The surface that this antibody Fv covers on its target, a DUF6036 domain-containing protein from Bacillota, has two main parts. An acid-rich stretch of helix and loop lies under the heavy chain, while the C-terminal helix lies under the light chain and ends in a tail that both chains grip.

The target sequence is: MLEYESTIISPKYKERAIKLNKFRYLNVYLLSPEDIIVSKIIRLEQKDIEDIDELIEIADKELINQIIDEVLLRDDLYESKKNQFIKRLPQFKERYYV

The starting design is: VH: EVQLQQSGPELVKPGASVKMSCKASGYTYTSFVMHWNKQSHGKSLEWIGYIILKSGKTGYNHKFKGKATLTVDKSSSTAYMDVRTLTSEDSAVYYCGRLYHSENSYWGQGTTLTVSS VL: DVLMTQTPLSLPVSLGDQASISCRSSQTYPDENFKLLVEWYLQKPGQSPKLLIYKNSNRASGVPDRFSGSGSGTDFTLKISRVEAEDLGVYYCFQSRPSRSTFGGGTKLEIK

In silico complex, binder last:
Amino acid sequence: MLEYESTIISPKYKERAIKLNKFRYLNVYLLSPEDIIVSKIIRLEQKDIEDIDELIEIADKELINQIIDEVLLRDDLYESKKNQFIKRLPQFKERYYV
Amino acid sequence: EVQLQQSGPELVKPGASVKMSCKASGYTYTSFVMHWNKQSHGKSLEWIGYIILKSGKTGYNHKFKGKATLTVDKSSSTAYMDVRTLTSEDSAVYYCGRLYHSENSYWGQGTTLTVSS
Amino acid sequence: DVLMTQTPLSLPVSLGDQASISCRSSQTYPDENFKLLVEWYLQKPGQSPKLLIYKNSNRASGVPDRFSGSGSGTDFTLKISRVEAEDLGVYYCFQSRPSRSTFGGGTKLEIK
Repeated sequence: MLEYESTIISPKYKERAIKLNKFRYLNVYLLSPEDIIVSKIIRLEQKDIEDIDELIEIADKELINQIIDEVLLRDDLYESKKNQFIKRLPQFKERYYV
Repeated sequence: EVQLQQSGPELVKPGASVKMSCKASGYTYTSFVMHWNKQSHGKSLEWIGYIILKSGKTGYNHKFKGKATLTVDKSSSTAYMDVRTLTSEDSAVYYCGRLYHSENSYWGQGTTLTVSS
Repeated sequence: DVLMTQTPLSLPVSLGDQASISCRSSQTYPDENFKLLVEWYLQKPGQSPKLLIYKNSNRASGVPDRFSGSGSGTDFTLKISRVEAEDLGVYYCFQSRPSRSTFGGGTKLEIK
């Protein structure tokens, strides 16, 4: 419960994920580039910025905005976490032309 | 490889408008941010604005709001810049380019605009 | 509004000299986790600008190692360890932000 509530990710992430079929006994999914980018907005340490810089080239910026809206519509996040996410959005959007 | 092909030179009278183009090809980026820049003869580069080719989203230098308008034809990956109410101060070379945090940067060859009475 | 102040405006050198060009931004991001990213371009007469340095300190493909970029915060520097004739032209620093992208005023590297 606490770990789920602290995770800033869209509840629709599986709809965009790529299933890896080489794992016979596991259902393994790769997040979309856009879901990965949004998941990093709240922390934004140097490593996260480096990851986003690499991924943004192949990402759909309109989808990033959609995913941000999906996260903002969650009602199960701690208020402090949601506020941190919202506070970082303007500068994230400015840096990446989102 | 990425190529930016700009339209040819323009000679126009004061008060008219001009529409120049920049066609992007050879890129694999999902969201290509295209910047536009102005350079009057013997002067420094000035940033005009950007357009995202996929969405048509724009942003402008405040100096050029109302003067320059950026649009895109998404099907041909061709961006356009319309410069209105021309004066001699608009005479310049105009460049399109990809100028975004990348090991590779690409510039068009430039479009020369001459505004002459 | 972001202002990029580039100095000097003219830099006369002899071939083989070391050259240093400075660029200072009037602003950075309010959030300390974001850093300004500056690019350096060389424009030779009659040509489009060519990228030398991106992300403050990374050389673009094919750029000789005599070019180096450094800086953080609001202060950035381009250095040329030994100037060659092909290095002459006008240098520009650039930072990109929506509605706030700005070139420096340019530095003309020329022979004394």

All structures and outcomes here are computed, with nothing measured in the laboratory. Numbering is sequential along each chain, and residues without a heavy-chain or light-chain label belong to the target. Each mutant is made from, and compared with, the working design, meaning the best so far.

Light-chain N33R+F34L+L37F alters three residues that together touch Leu44, Gln91, Phe92 and Arg95. The mutant is predicted to associate far less readily than the starting design. No reliable pose emerges, so any disruption of their fit is conjecture.

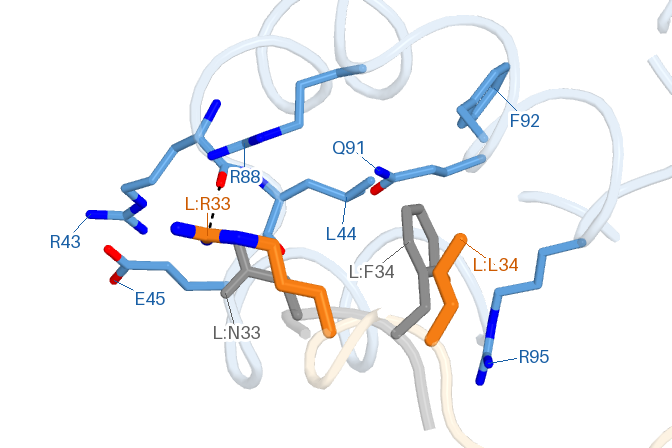
Light-chain F34L and N33R near Leu44, Gln91, Phe92 and Arg95, with old side chains gray, new ones orange and target residues blue. Each close-up shows one of several predicted models, with close polar atoms joined by dashes; only those that persist from model to model count as bonds in the text.

Heavy-chain E103P with light-chain D31W+R100G replaces a glutamate lacking steady contact and two residues salt-bridged to Arg88 and Glu94, respectively. Against the working design, it ranks higher for predicted binding and is carried forward. Both bridges go, but the tryptophan lies across Pro90, Gln91 and Glu94, hydrogen-bonding to the last. Its broad ring may suit this helical face, although the proline and glycine could contribute through loop shape.

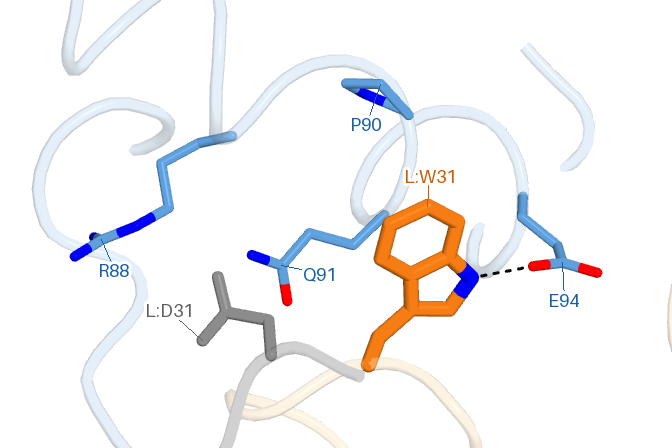
Light-chain D31W with Arg88, Pro90, Gln91 and Glu94.

In heavy-chain T30K+K57Q+Y100G, the outgoing threonine bonds to the backbone from Ile58 to Asp60, the lysine bonds to the Val98 backbone, and the tyrosine touches Ile56. Carrying these substitutions, the binder is expected to attach more firmly, and it becomes the working design. The new lysine forms a salt bridge with Glu34, while the glutamine and glycine make little or no contact. Charge pairing is a plausible cause, though not an isolated one.

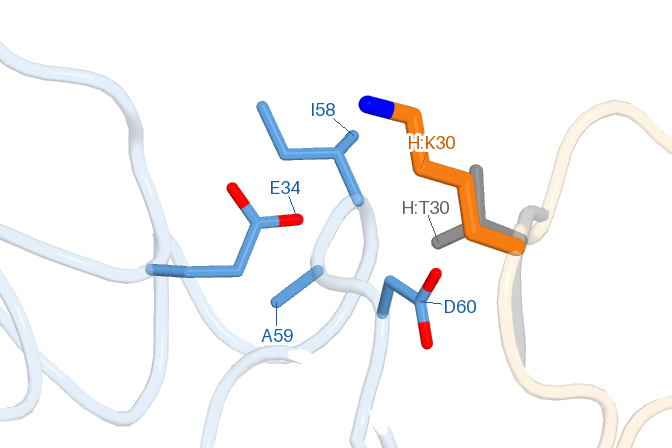
Heavy-chain T30K with Glu34, Ile58, Ala59 and Asp60.

Heavy-chain Y50G+S102E with light-chain R97M changes a ring resting on Tyr97, a serine bonded to Glu57, and an arginine contacting Glu94 and Tyr97. Predicted affinity declines steeply. The complex cannot be modelled with confidence, but lost packing and an acid facing Glu57 are possible liabilities.

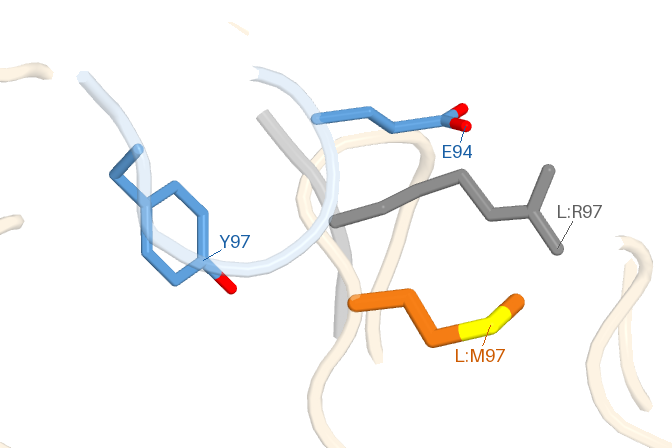
Light-chain R97M with Glu94 and Tyr97.

Heavy-chain V33N+H101E with light-chain S96G replaces two partners of Tyr97 and a histidine bonded to the Arg95 backbone. Its computed affinity comes out behind. The asparagine and glycine still contact Tyr97, but the glutamate pairs with Lys61 instead of touching Arg95, and light-chain Lys55 loses its bridge to Asp53. The new pairing apparently does not repay these losses.

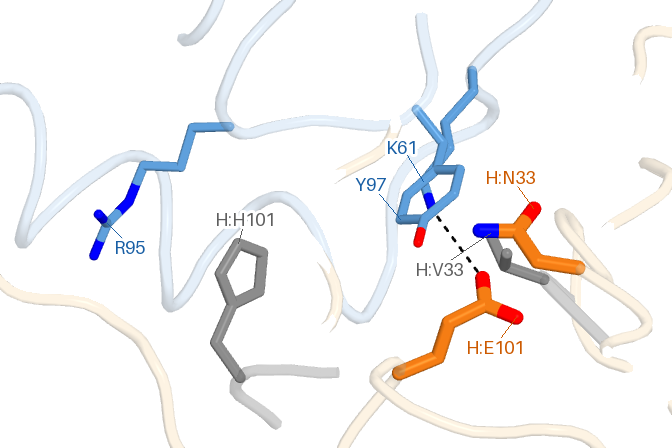
Heavy-chain V33N and H101E with Lys61, Arg95 and Tyr97.

Heavy-chain H101R with light-chain L37D changes two residues that lie against Arg95. The mutant is predicted to associate more readily and becomes the working design. The aspartate forms a salt bridge with Arg95, while the arginine preserves the backbone hydrogen bond despite the nearby like charge. The acid may offset that repulsion, so the pair could act together.

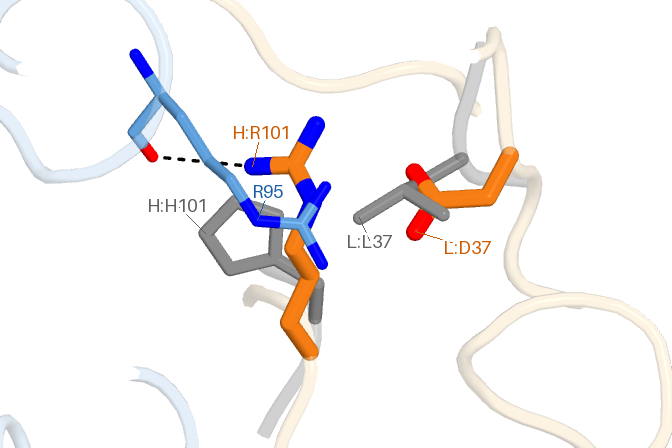
Heavy-chain H101R and light-chain L37D with Arg95.

Heavy-chain S55F+S102P with light-chain R97G replaces serines contacting Glu62 and Glu57, and the arginine beside Glu94 and Tyr97. It ranks far below the working design for predicted binding. No dependable pose is obtained; proline cannot donate the serine's hydrogen bond and may also distort the loop.

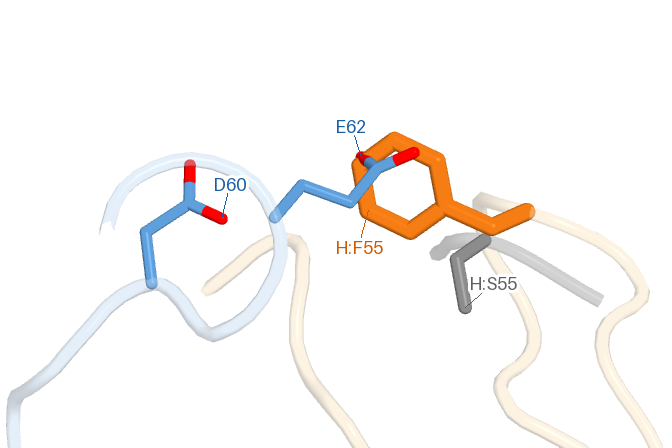
Heavy-chain S55F, laid onto the working design's pose, with Asp60 and Glu62.

Heavy-chain Y29S+S31G+Y50R alters residues that respectively graze Glu57, bond to the Lys61 backbone and rest on Tyr97. This binder is expected to attach far less firmly. The glycine bonds to the Ala59 backbone and the arginine still meets Tyr97, but heavy-chain His35, Ser55 and Ser102 lose their contacts, suggesting a less well seated heavy chain.

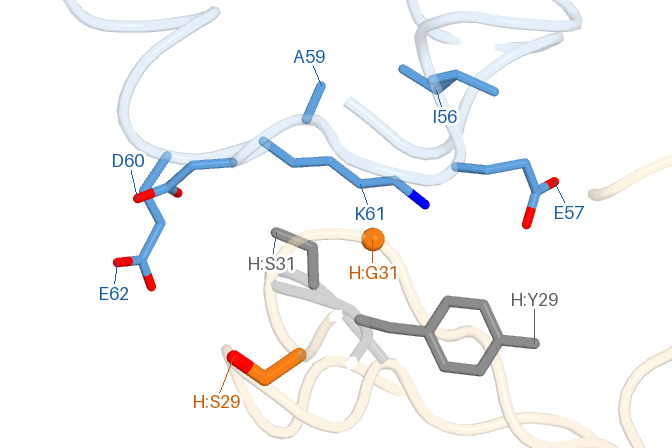
Heavy-chain S31G and Y29S with Glu57, Ala59 and Lys61.

Heavy-chain R98I with light-chain D37W replaces the salt-bridge partners of Glu57 and Arg95. Modelled affinity declines. The isoleucine makes no steady contact, while the tryptophan lies against Arg95 and hydrogen-bonds to Asp53, apparently a poor exchange for two charge pairs.

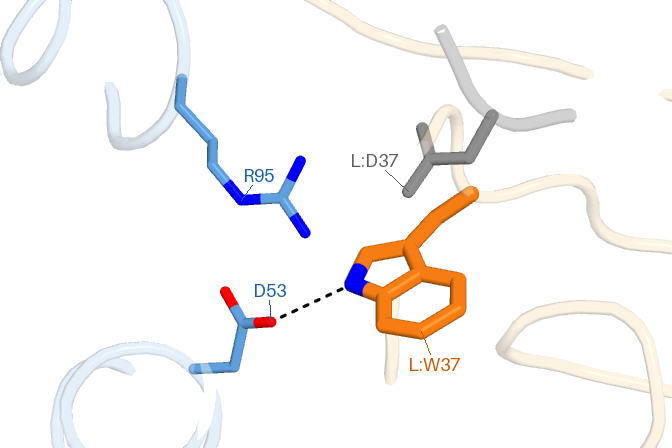
Light-chain D37W with Asp53 and Arg95.

Heavy-chain R101W with light-chain R97K+P98I changes residues that together hold Glu94, Arg95 and Tyr97. Its predicted affinity comes out far behind. The pose shifts: the tryptophan settles against Asp53, Ile56 and Tyr96, the lysine meets Arg95, and the isoleucine only brushes Glu94. The new packing seems to come at the expense of the original C-terminal grip.

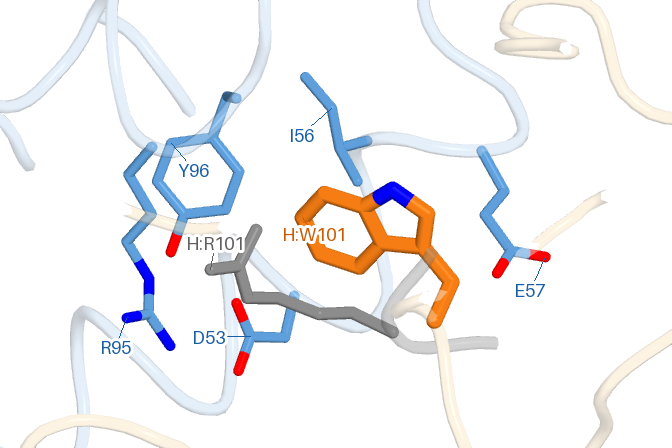
Heavy-chain R101W with Asp53, Ile56, Arg95 and Tyr96.

Heavy-chain Q57W with light-chain W31M+N33L replaces a glutamine grazing the tail, the tryptophan spanning Pro90, Gln91 and Glu94, and an asparagine hydrogen-bonded to Leu44, Arg88 and Gln91. The mutant is predicted to associate far less readily. Of the new residues, only the methionine keeps a steady contact, with Gln91. Reduced packing and the missing amide bonds probably both matter.

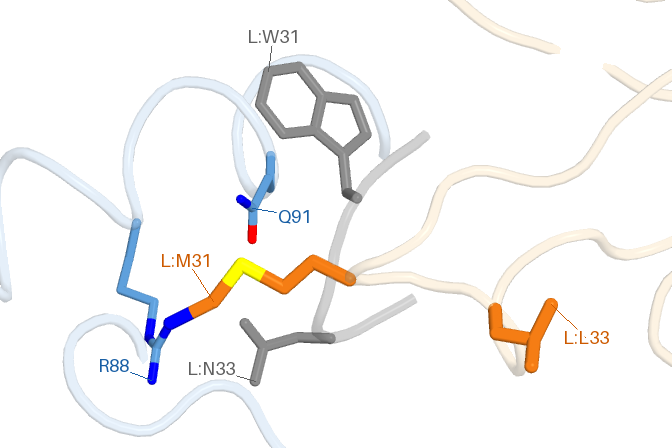
Light-chain N33L and W31M with Arg88 and Gln91, the earlier binder laid onto the new pose.

Heavy-chain K30I+S31N with light-chain W31D changes the partners of Glu34 and Lys61 along with that same tryptophan. Set against the working design, it ranks far lower for computed binding. The Glu34 bridge disappears, the asparagine bonds to the Ile56 and Ala59 backbones, and the aspartate regains Arg88. This fits a preference for the lysine and tryptophan without separating their effects.

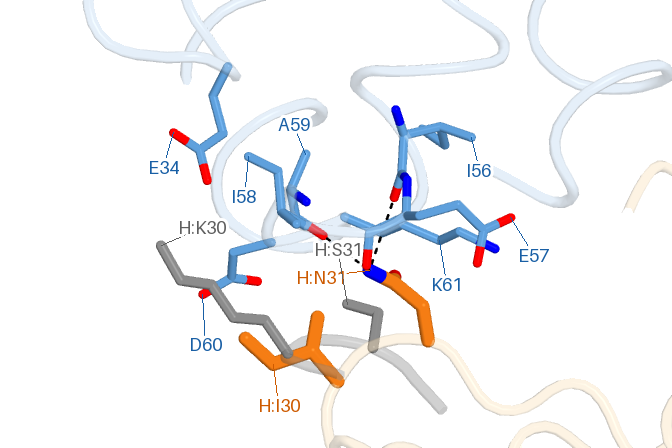
Heavy-chain S31N and K30I with Glu34, Ile56, Ala59 and Lys61.

Heavy-chain Y50I+S102R with light-chain N33V alters the contacts with Tyr97, Glu57 and the Leu44, Arg88 and Gln91 cluster. With these substitutions, the binder is expected to attach far less firmly. No trustworthy pose is available to explain this, though valine cannot reproduce an amide's hydrogen bonds.

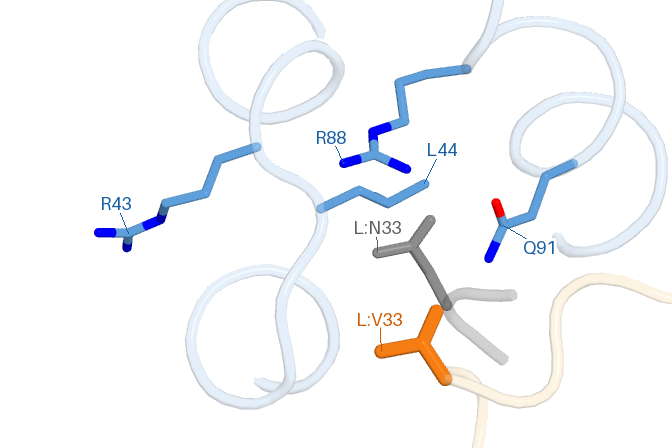
Light-chain N33V with Arg43, Leu44, Arg88 and Gln91.

Heavy-chain S31R with light-chain S99F replaces serines bonded to the Lys61 backbone and to Glu94. Predicted affinity falls sharply. The arginine reaches Ile56 and the Tyr96 backbone, the phenylalanine scarcely meets Glu94, and heavy-chain His35, Ser55 and Ser102 lose their contacts. One or both sites may need a small polar side chain.

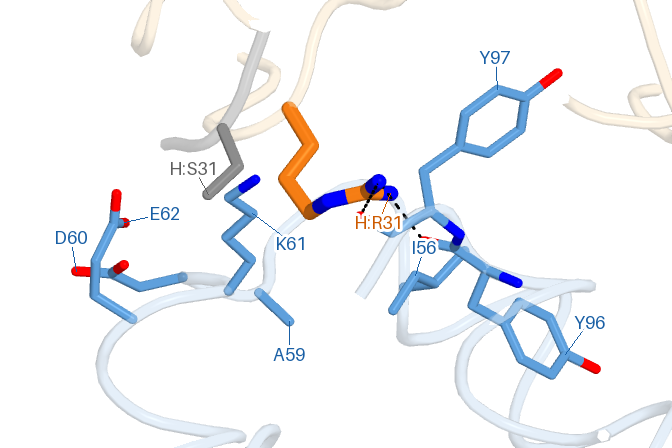
Heavy-chain S31R with Ile56, Lys61 and Tyr96.

Light-chain E32T+N33L+S96M changes a glutamate grazing Gln91, the asparagine bonded to Leu44, Arg88 and Gln91, and a serine bonded to Tyr97. Its modelled affinity comes out behind. The threonine remains marginal, while the leucine rests on Arg88 and Gln91 and the methionine on Tyr97. Nonpolar contact apparently does not make up for the hydrogen bonds.

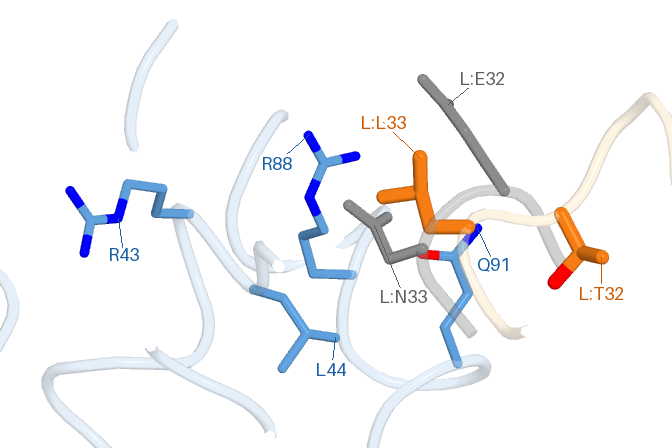
Light-chain N33L and E32T with Leu44, Arg88 and Gln91.

The best design overall combines heavy-chain T30K+K57Q+Y100G+H101R+E103P with light-chain D31W+L37D+R100G. Its interface is confidently modelled, and its predicted binding is far better than at the start.

Its sequence is: VH: EVQLQQSGPELVKPGASVKMSCKASGYTYKSFVMHWNKQSHGKSLEWIGYIILKSGQTGYNHKFKGKATLTVDKSSSTAYMDVRTLTSEDSAVYYCGRLGRSPNSYWGQGTTLTVSS VL: DVLMTQTPLSLPVSLGDQASISCRSSQTYPWENFKLDVEWYLQKPGQSPKLLIYKNSNRASGVPDRFSGSGSGTDFTLKISRVEAEDLGVYYCFQSRPSGSTFGGGTKLEIK

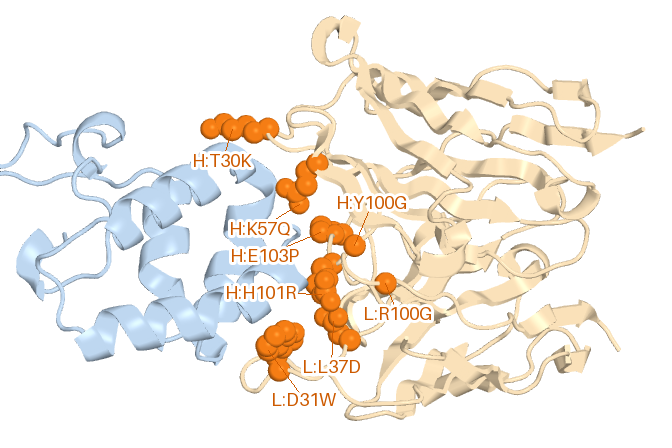
The final complex, with the target pale blue, the binder pale orange and substituted side chains as orange spheres.

The predictions favor a binder that matches charges locally, although substitutions always come in groups and each position's role is therefore inferred. Heavy-chain Lys30, Lys54 and Arg98 supply positive charges for Glu34, Asp60 and Glu57, while Arg95 takes an acid at light-chain position 37 and a hydrogen bond to its backbone from heavy-chain Arg101. Aromatic rings provide much of the packing, with light-chain Trp31 and Phe34 on the C-terminal helix and heavy-chain Tyr50 on Tyr97. Compact hydrogen-bonding residues complete the fit: heavy-chain Ser31 and Ser102, and light-chain Asn33, Ser96 and Ser99.

The predictions disfavor exchanging these small polar residues for bulky or nonpolar ones, and replacing heavy-chain Tyr50 or light-chain Arg97. They also caution against gaining new contacts at the cost of established ones, notably the bond from heavy-chain Ser102 to Glu57, which many of the lower-ranked mutants lose.